# Antibody edits against an S-protein homolog

The target is an S-protein homolog from the Camelineae plants, and the sequence used may be a single domain of it. The antibody Fv addresses a site made of strands and neighbouring loops, with a mix of aromatic, polar and charged side chains.

Target sequence: MKLRVTIFLMVVCLYTENVIGGSVFIYNNLPHGHYLQVKCKSGDTNLGFHVRRPGRFYNYAFTDHILGKTLYWCHLWKGKNWEDHVVIVAYESRDLPHRDNWVRWSARESGIYQNVNGEERFRFRYNWDGHV

Starting Fv: VH: QVQLVQSGAEVKKPGASVKVSCKASGYFFLIFAMHWVRQAPGQGLEWMGRINPFLGTAKYAPRLQDRVTMTRDTSTSTVYMELSSLRSEDTAVYYCARLEEIEPDYWGQGTTVTVSS VL: DVVMTQSPLSLPVTLGQPASISCKSSQSVEDDYGTIYLNWFQQRPGQSPRRLIYWKSRRDSGVPDRFSGSGSGTDFTLKISRVEAEDVGVYYCMQNFEPPYTFGQGTRLEIK

Co-folded model of the target and the binder:
């Protein structure tokens, strides 16, 4: 515990904006000033409800274990009275190419797009009807 | 706040190489690609390529790919662009830029490279 | 390579009047899901460029609402509803649909 915190803090001090571990980012890229609501969970963790204005994001970080057991899923809502809703698999370590991945999600009018580890382009993954 | 600070101006002779640095601060360095864009005097903008700082892999404009190398140092949050076999037409201001599909852009201050005999 | 062609290349405008800049791409810059990878940049004298518009019409944060982007097919337009003194500079359209990413030649906006 203390050793891992010490190593993490030293790396953060050297790179102020670099975080060691897996990360999920969820962006509101909806048009017309629409808000995005996000609720993410894992087996042991409920991260609660978060609302983001256009162009803003919600993010969280964690340590991705070598055994590949990390799973987060997220509820996303948009629209007047939150009428549009989808559940996405936000992070599943067994489906990702590295142990500690940086996964960005872009919530758009046409669907939910994913970028893994700074790949060239976001790729469509879900429509708002829950298509995988 | 996001800052991109580039190395100083360079004067080079034809056939030499130049390596420009770009130090990033104020954001998560590893999750955003870094681009290099140059601008010859009185001319428009030319995209040179991008580097993925997490993977260290780069993609280059085909016109330049035989002469350009982009690298990064994650310990200093710094990207580098090296251009070899310099010609007079490589005289330009070289910008690093965080250009992303959905995030606001940020640019370095520019590095003037002058190639003259 | 996708060629981006701007017109006009020089645009003198009276303060408070509208301005309009055209950009044409040599091929589609739209993906299968309807996203149009067309951007507008501003470069003020002596400064680095700054993006104003992405996805054809989406303003970046902090960009005044007097700037708007539009277009259909391969024809795109940047409009400034009322030109202000700080709008002097060069404007570039740019596609980031496929590498190499390419800019238009630039349109120099000047106050008459």
């Amino acid at each position: 515990m203390k050793l891992r915190v010490t190593i993490f803090l030293m790396v953060v001090c050297l790179y102020t904006e670099n975080v060691i571990g897996g990360s999920v980012f969820i962006y509101n890229n909806l048009p017309h000033g629409h808000y995005l609501q996000v609720k993410c969970k894992s087996g042991d963790t409920n991260l609660g409800f978060h609302v983001r204005r256009p162009g803003r994001f919600y993010n969280y970080a964690f340590t991705d274990h070598i055994l590949g057991k990390t799973l987060y899923w997220c509820h996303l809502w948009k629209g007047k009275n939150w009428e549009d809703h989808v559940v996405i698999v936000a992070y599943e370590s067994r489906d990702l190419p590295h142990r500690d991945n940086w996964v960005r999600w872009s919530a758009r009018e046409s669907g939910i797009y994913q970028n893994v580890n700074g790949e060239e382009r976001f790729r469509f993954r879900y429509n708002w009807d829950g298509h995988v | 706040q996001v800052q991109l600070v580039q190395s100083g101006a360079e004067v080079k002779k034809p056939g030499a190489s130049v390596k420009v640095s770009c130090k990033a601060s104020g954001y998560f360095f590893l999750i955003f690609a870094m681009h290099w864009v140059r601008q010859a005097p009185g001319q428009g903008l030319e995209w040179m390529g991008r580097i993925n700082p997490f993977l260290g892999t780069a993609k280059y404009a085909p016109r330049l790919q035989d002469r350009v190398t982009m690298t990064r140092d994650t310990s200093t949050s710094t990207v580098y662009m090296e251009l070899s076999s310099l010609r007079s037409e490589d005289t330009a201001v070289y910008y690093c830029a965080r250009l992303e599909e959905i995030e606001p852009d940020y640019w370095g201050q520019g590095t003037t490279v002058t190639v003259s005999s | 390579d996708v060629v981006m062609t701007q017109s006009p290349l020089s645009l003198p405008v009276t303060l408070g009047q509208p301005a309009s800049i055209s950009c044409k791409s040599s091929q589609s810059v739209e993906d299968d899901y309807g996203t149009i990878y067309l951007n507008w940049f501003q470069q003020r004298p002596g400064q680095s460029p700054r993006r104003l518009i992405y996805w054809k019409s989406r303003r970046d944060s902090g960009v005044p609402d007097r700037f708007s982007g539009s277009g259909s097919g391969t024809d795109f337009t940047l409009k400034i509803s009322r030109v202000e003194a700080e709008d002097v500079g060069v404007y570039y359209c740019m596609q980031n649909f496929e590498p190499p990413y390419t800019f238009g030649q630039g349109t120099r906006l000047e106050i008459k």

All structures here are computed, as is every verdict on whether an edit helps, harms or preserves binding; nothing is measured. Residues are numbered sequentially along each chain, without an antibody numbering scheme. Each variant is built on, and compared with, the working design, meaning the best one so far.

## Light-chain Y37T

Light-chain Tyr37, in CDR-L1, rests against target Arg121. What happens when threonine takes its place?

Predicted affinity falls sharply, and the starting Fv remains the working design. The variant cannot be placed reliably on the target, so its contacts are unknown. Threonine is plausibly too short to support the arginine as the ring does.

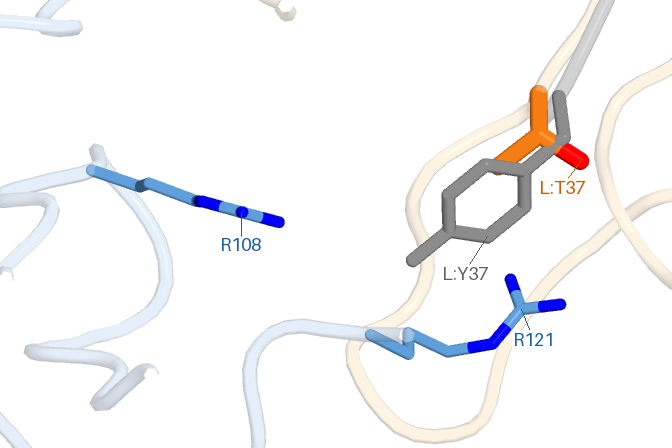
Light-chain Y37T is overlaid on the earlier design's pose, with the old side chain in gray, the new one in orange, and target Arg108 and Arg121 in blue. In every panel, a dashed line is a polar contact in that particular model; the discussion ignores those that don't recur across predictions.

## Heavy-chain E103D

Heavy-chain Glu103, in CDR-H3, lies against target Tyr27 and hydrogen-bonds to it. How does aspartate, with the same charge and one less carbon, compare?

The edit is predicted to be strongly deleterious and is dropped. The modelled complex is too uncertain to show contacts, but a reasonable inference is that reaching Tyr27 takes the full length of glutamate.

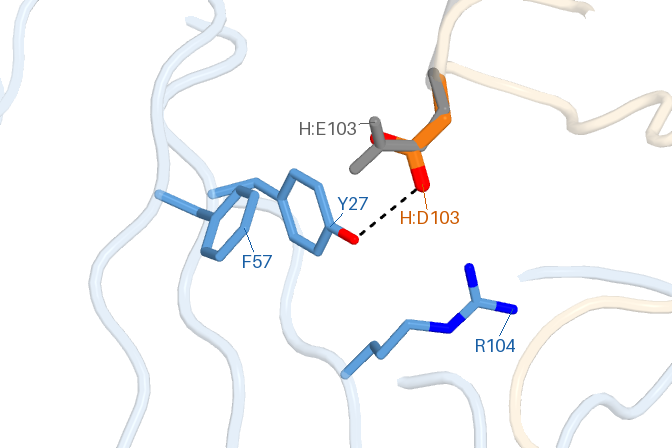
Heavy-chain E103D is shown with target Tyr27, Phe57 and Arg104.

## Heavy-chain L55Y

Heavy-chain Leu55, in CDR-H2, touches target His98. What does a tyrosine do here?

It is predicted to strengthen binding greatly, and L55Y enters the working design. Tyr55 trades the His98 contact for target Asn117, against which it both packs and forms a hydrogen bond. A flat ring with a hydroxyl probably suits this polar loop better than a purely hydrocarbon side chain.

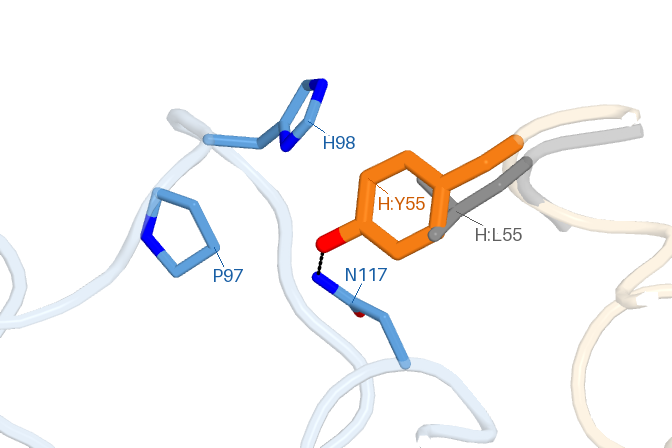
Heavy-chain L55Y is shown with target Pro97, His98 and Asn117.

## Heavy-chain F28Y + I102S

In the working design, heavy-chain Phe28 of CDR-H1 meets target Cys13 and Trp102, while heavy-chain Ile102 of CDR-H3 sits against target Tyr27, Asn29 and Phe122. What follows from changing them to tyrosine and serine?

The pair scores below the working design and is set aside. Tyr28 contacts target Phe25. Ser102 hydrogen-bonds to Asn29 but leaves both aromatic rings, and heavy-chain Glu101 also stops packing against Phe122. Lost nonpolar contact is a likely cause, though the effects of the two edits cannot be separated.

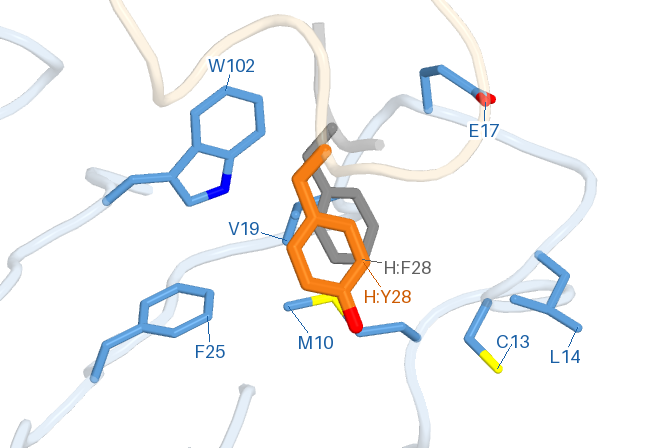
Heavy-chain F28Y is shown with target residues including Cys13, Phe25 and Trp102.

## Heavy-chain F54S

Heavy-chain Phe54, in CDR-H2, lies across target His98, Trp102 and Asn117. How does serine fare in its place?

By the model, this variant is less likely to bind, so Phe54 stays. Ser54 keeps only the Trp102 contact. Heavy-chain Tyr55 gains a hydrogen bond to His98, which apparently does not repay the lost packing.

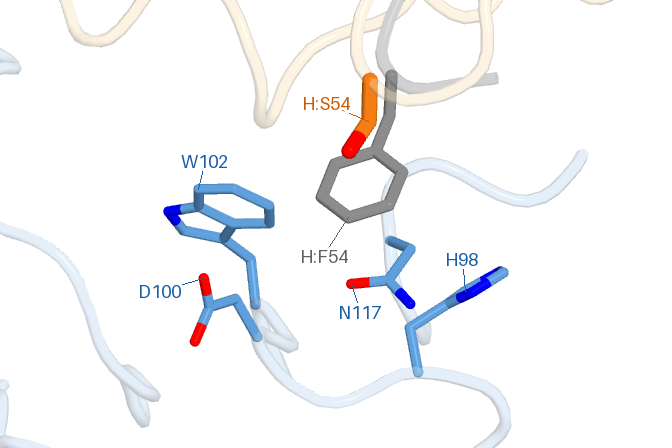
Heavy-chain F54S is shown with target His98, Asp100, Trp102 and Asn117.

## Light-chain F97R

Light-chain Phe97, in CDR-L3, hydrogen-bonds to target Arg121 through its backbone. What is the effect of switching it to arginine?

The edit is predicted to weaken binding severely and is not kept. The backbone bond survives, while light-chain Trp55 loses contact with target Asn29. These contacts hardly explain so large an effect. The new positive charge may repel Arg121, or the phenyl ring may be needed to support the antibody's own loops.

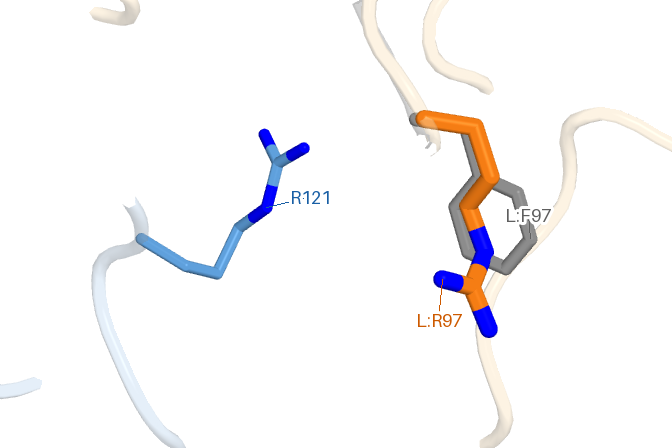
Light-chain F97R is shown with target Arg121.

## Heavy-chain I31M

Heavy-chain Ile31, in CDR-H1, contacts target Phe25 and Trp102, and its backbone hydrogen-bonds to target Arg104. How does methionine compare?

Predicted affinity rises, and I31M is carried forward. Met31 keeps both aromatic partners and now packs against Arg104, although the backbone bond is absent. Its longer, flexible chain probably follows this strand surface more closely.

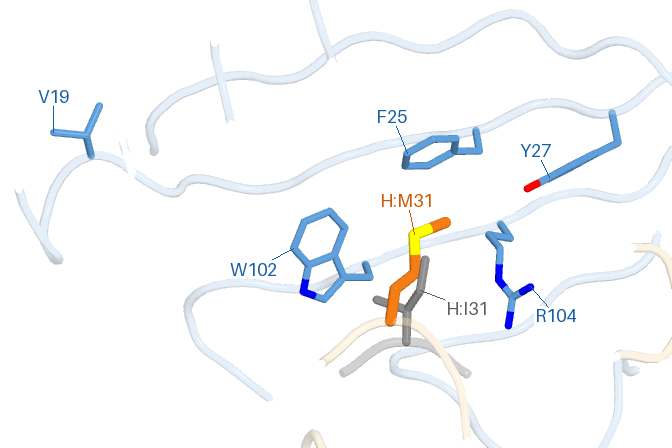
Heavy-chain I31M is shown with target residues including Phe25, Trp102 and Arg104.

## Heavy-chain I102W

Heavy-chain Ile102 nestles among target Tyr27, Asn29 and Phe122. What does tryptophan do among these neighbours?

The variant scores far below the working design, which keeps isoleucine. The tryptophan touches the same residues, and heavy-chain Met31 gains a backbone bond to target Arg104. However, heavy-chain Glu101 loses both its salt bridge to target Arg108 and its packing against Phe122. The bulky ring seems to fit only at that neighbour's expense.

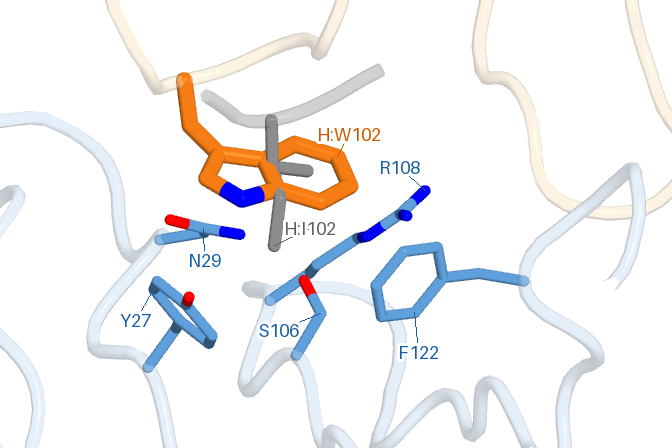
Heavy-chain I102W is shown with target Tyr27, Asn29, Ser106, Arg108 and Phe122.

## Heavy-chain Y55N

Heavy-chain Tyr55 engages target Asn117 through packing and a hydrogen bond. What happens with asparagine, another hydrogen-bonding residue?

The edit is predicted to be deleterious, and tyrosine is retained. Asn55 makes no lasting contact with the target, and heavy-chain Asn52 loses its bond to the backbone of target Gly118. Together with the leucine comparison, this suggests that the position needs both reach and a polar group.

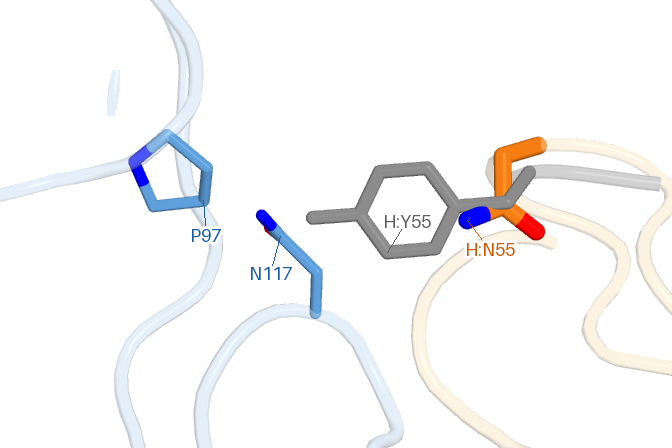
Heavy-chain Y55N is shown with target Pro97 and Asn117.

## Heavy-chain F28T

Heavy-chain Phe28 now leans on target Phe25 and Trp102. How does the design respond to threonine?

The edit is predicted to be roughly neutral, and the working design is unchanged. Thr28 still touches Trp102 but leaves Phe25, while heavy-chain Met31 gains a backbone bond to target Arg104. The ring appears dispensable, perhaps because Met31 also covers both target aromatics.

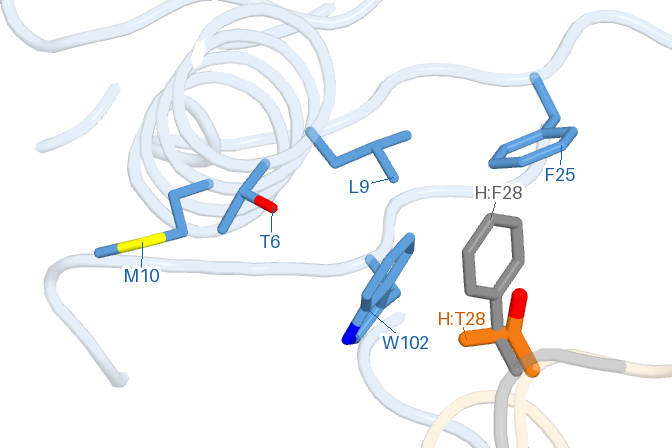
Heavy-chain F28T is shown with target residues including Phe25 and Trp102.

## Light-chain Y33L + P99N

Light-chain Tyr33, in CDR-L1, sits against target Tyr113 and Phe124, and light-chain Pro99, in CDR-L3, grazes target Glu120. What comes of replacing them with leucine and asparagine?

Predicted affinity falls, and neither edit is kept. Leu33 only brushes the two rings, and Asn99 finds no consistent partner. Light-chain Trp55 and Arg58 lose their contacts with target Asn29, and heavy-chain Glu101 its packing against target Phe122, although heavy-chain Met31 gains the backbone bond to target Arg104. The light chain may sit less snugly, and either edit could be responsible.

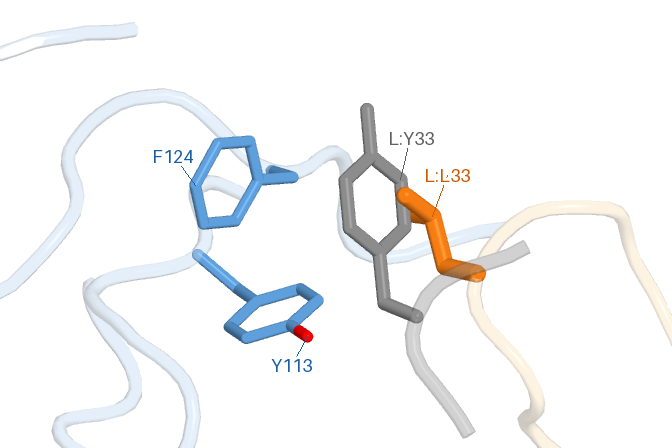
Light-chain Y33L is shown with target Tyr113 and Phe124.

## Heavy-chain F54L

Heavy-chain Phe54 still spans target His98, Trp102 and Asn117. What if it becomes leucine?

The variant scores about level with the working design, so Phe54 remains. Leu54 holds His98 and Asn117 but gives up Trp102, and heavy-chain Tyr55 picks up contact with His98. Read alongside serine, this suggests that nonpolar bulk matters here more than aromaticity.

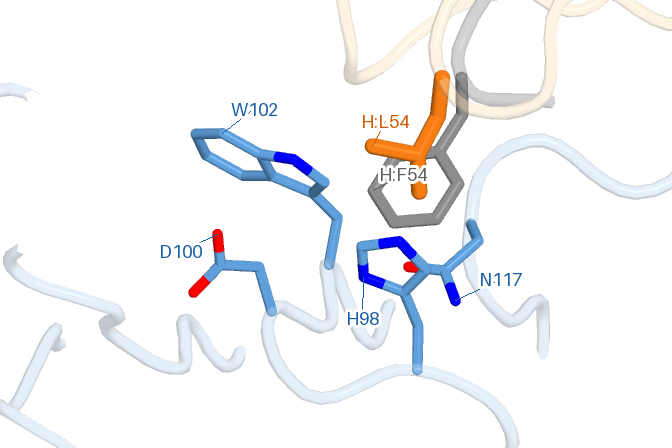
Heavy-chain F54L is shown with target His98, Asp100, Trp102 and Asn117.

## Heavy-chain M31L

Heavy-chain Met31 lies along target Phe25, Trp102 and Arg104. How does the similarly sized leucine perform?

It is predicted to weaken binding, and methionine stays. Leu31 has the same partners and even adds a backbone bond to Arg104, so the contacts do not explain the result. Since isoleucine and leucine both trail methionine, an unbranched chain may simply fit better.

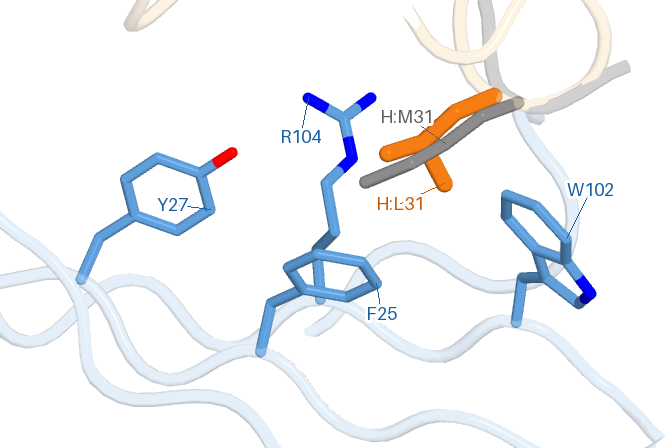
Heavy-chain M31L is shown with target Phe25, Tyr27, Trp102 and Arg104.

## Heavy-chain N52Q

Heavy-chain Asn52, in CDR-H2, hydrogen-bonds to the backbone of target Asn117 and Gly118. What does lengthening it to glutamine do?

The model rates this variant less likely to bind, and it is dropped. Gln52 keeps the bond to Asn117 but merely rests against Gly118, while heavy-chain Tyr55 gains contact with target His98. The extra carbon probably moves the amide out of position for bonding to both backbone sites.

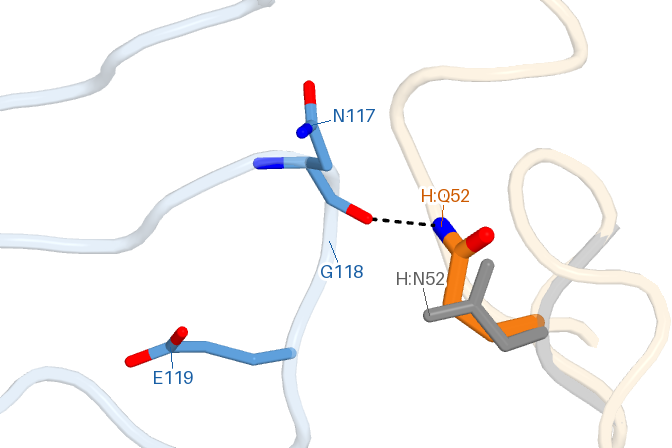
Heavy-chain N52Q is shown with target Asn117, Gly118 and Glu119.

## Heavy-chain E100D + light-chain K56A

Heavy-chain Glu100, in CDR-H3, forms a salt bridge with target Arg104, whereas light-chain Lys56, in CDR-L2, has no stable target partner. How does the design fare with aspartate and alanine at these positions?

The pair is predicted to be beneficial, and both edits join the working design. Heavy-chain Asp100 keeps the salt bridge and light-chain Ala56 remains unengaged, so the contacts leave the gain unexplained. A shorter acid might hold the bridge with less loss of flexibility, or removing lysine might ease repulsion from the target's arginines. Neither edit can be credited alone.

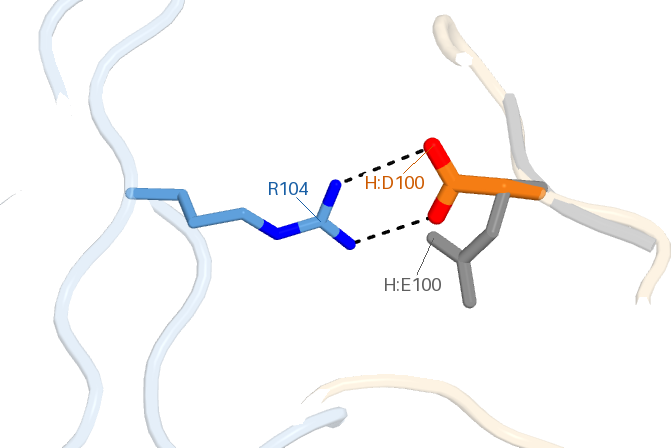
Heavy-chain E100D is shown with target Arg104.

## Heavy-chain I31M + L55Y + E100D + light-chain K56A

The best design overall carries these four edits. It scores far above the starting Fv, and its interface is predicted with confidence.

Final Fv: VH: QVQLVQSGAEVKKPGASVKVSCKASGYFFLMFAMHWVRQAPGQGLEWMGRINPFYGTAKYAPRLQDRVTMTRDTSTSTVYMELSSLRSEDTAVYYCARLDEIEPDYWGQGTTVTVSS VL: DVVMTQSPLSLPVTLGQPASISCKSSQSVEDDYGTIYLNWFQQRPGQSPRRLIYWASRRDSGVPDRFSGSGSGTDFTLKISRVEAEDVGVYYCMQNFEPPYTFGQGTRLEIK

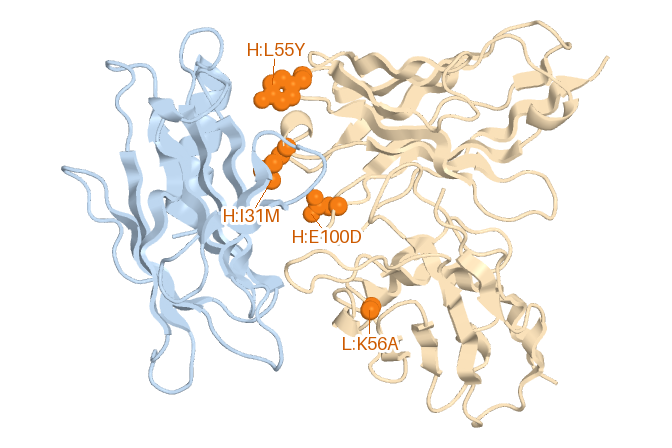
The whole final complex is shown with the target in pale blue, the binder in pale orange, and the side chains that differ from the start as orange spheres.

## What this target wants from a binder

On the target's strands, the predictions favor well-fitted nonpolar side chains flanked by acids. Methionine at heavy-chain 31 covers target Phe25, Trp102 and Arg104, and isoleucine at heavy-chain 102 meets target Tyr27 and Phe122. Heavy-chain Asp100 and Glu101 pair with target Arg104 and Arg108, while heavy-chain 103 calls for glutamate against target Tyr27.

Along the target loop from Asn117 to Arg121, they favor asparagine at heavy-chain 52, a sizeable hydrophobic residue at 54 and tyrosine at 55, with light-chain Tyr37 and Phe97 beside Arg121. Light-chain Tyr33 also looks worth keeping, though the evidence comes only from a paired edit.

Heavy-chain 28 tolerates threonine, and heavy-chain 54 tolerates leucine. The predictions argue against tryptophan at heavy-chain 102, arginine at light-chain 97, branched side chains at heavy-chain 31, and small polar replacements at light-chain 37 or heavy-chain 54 and 55. They also discourage changing the length of heavy-chain Asn52 or Glu103, where a single carbon is enough to lower predicted affinity.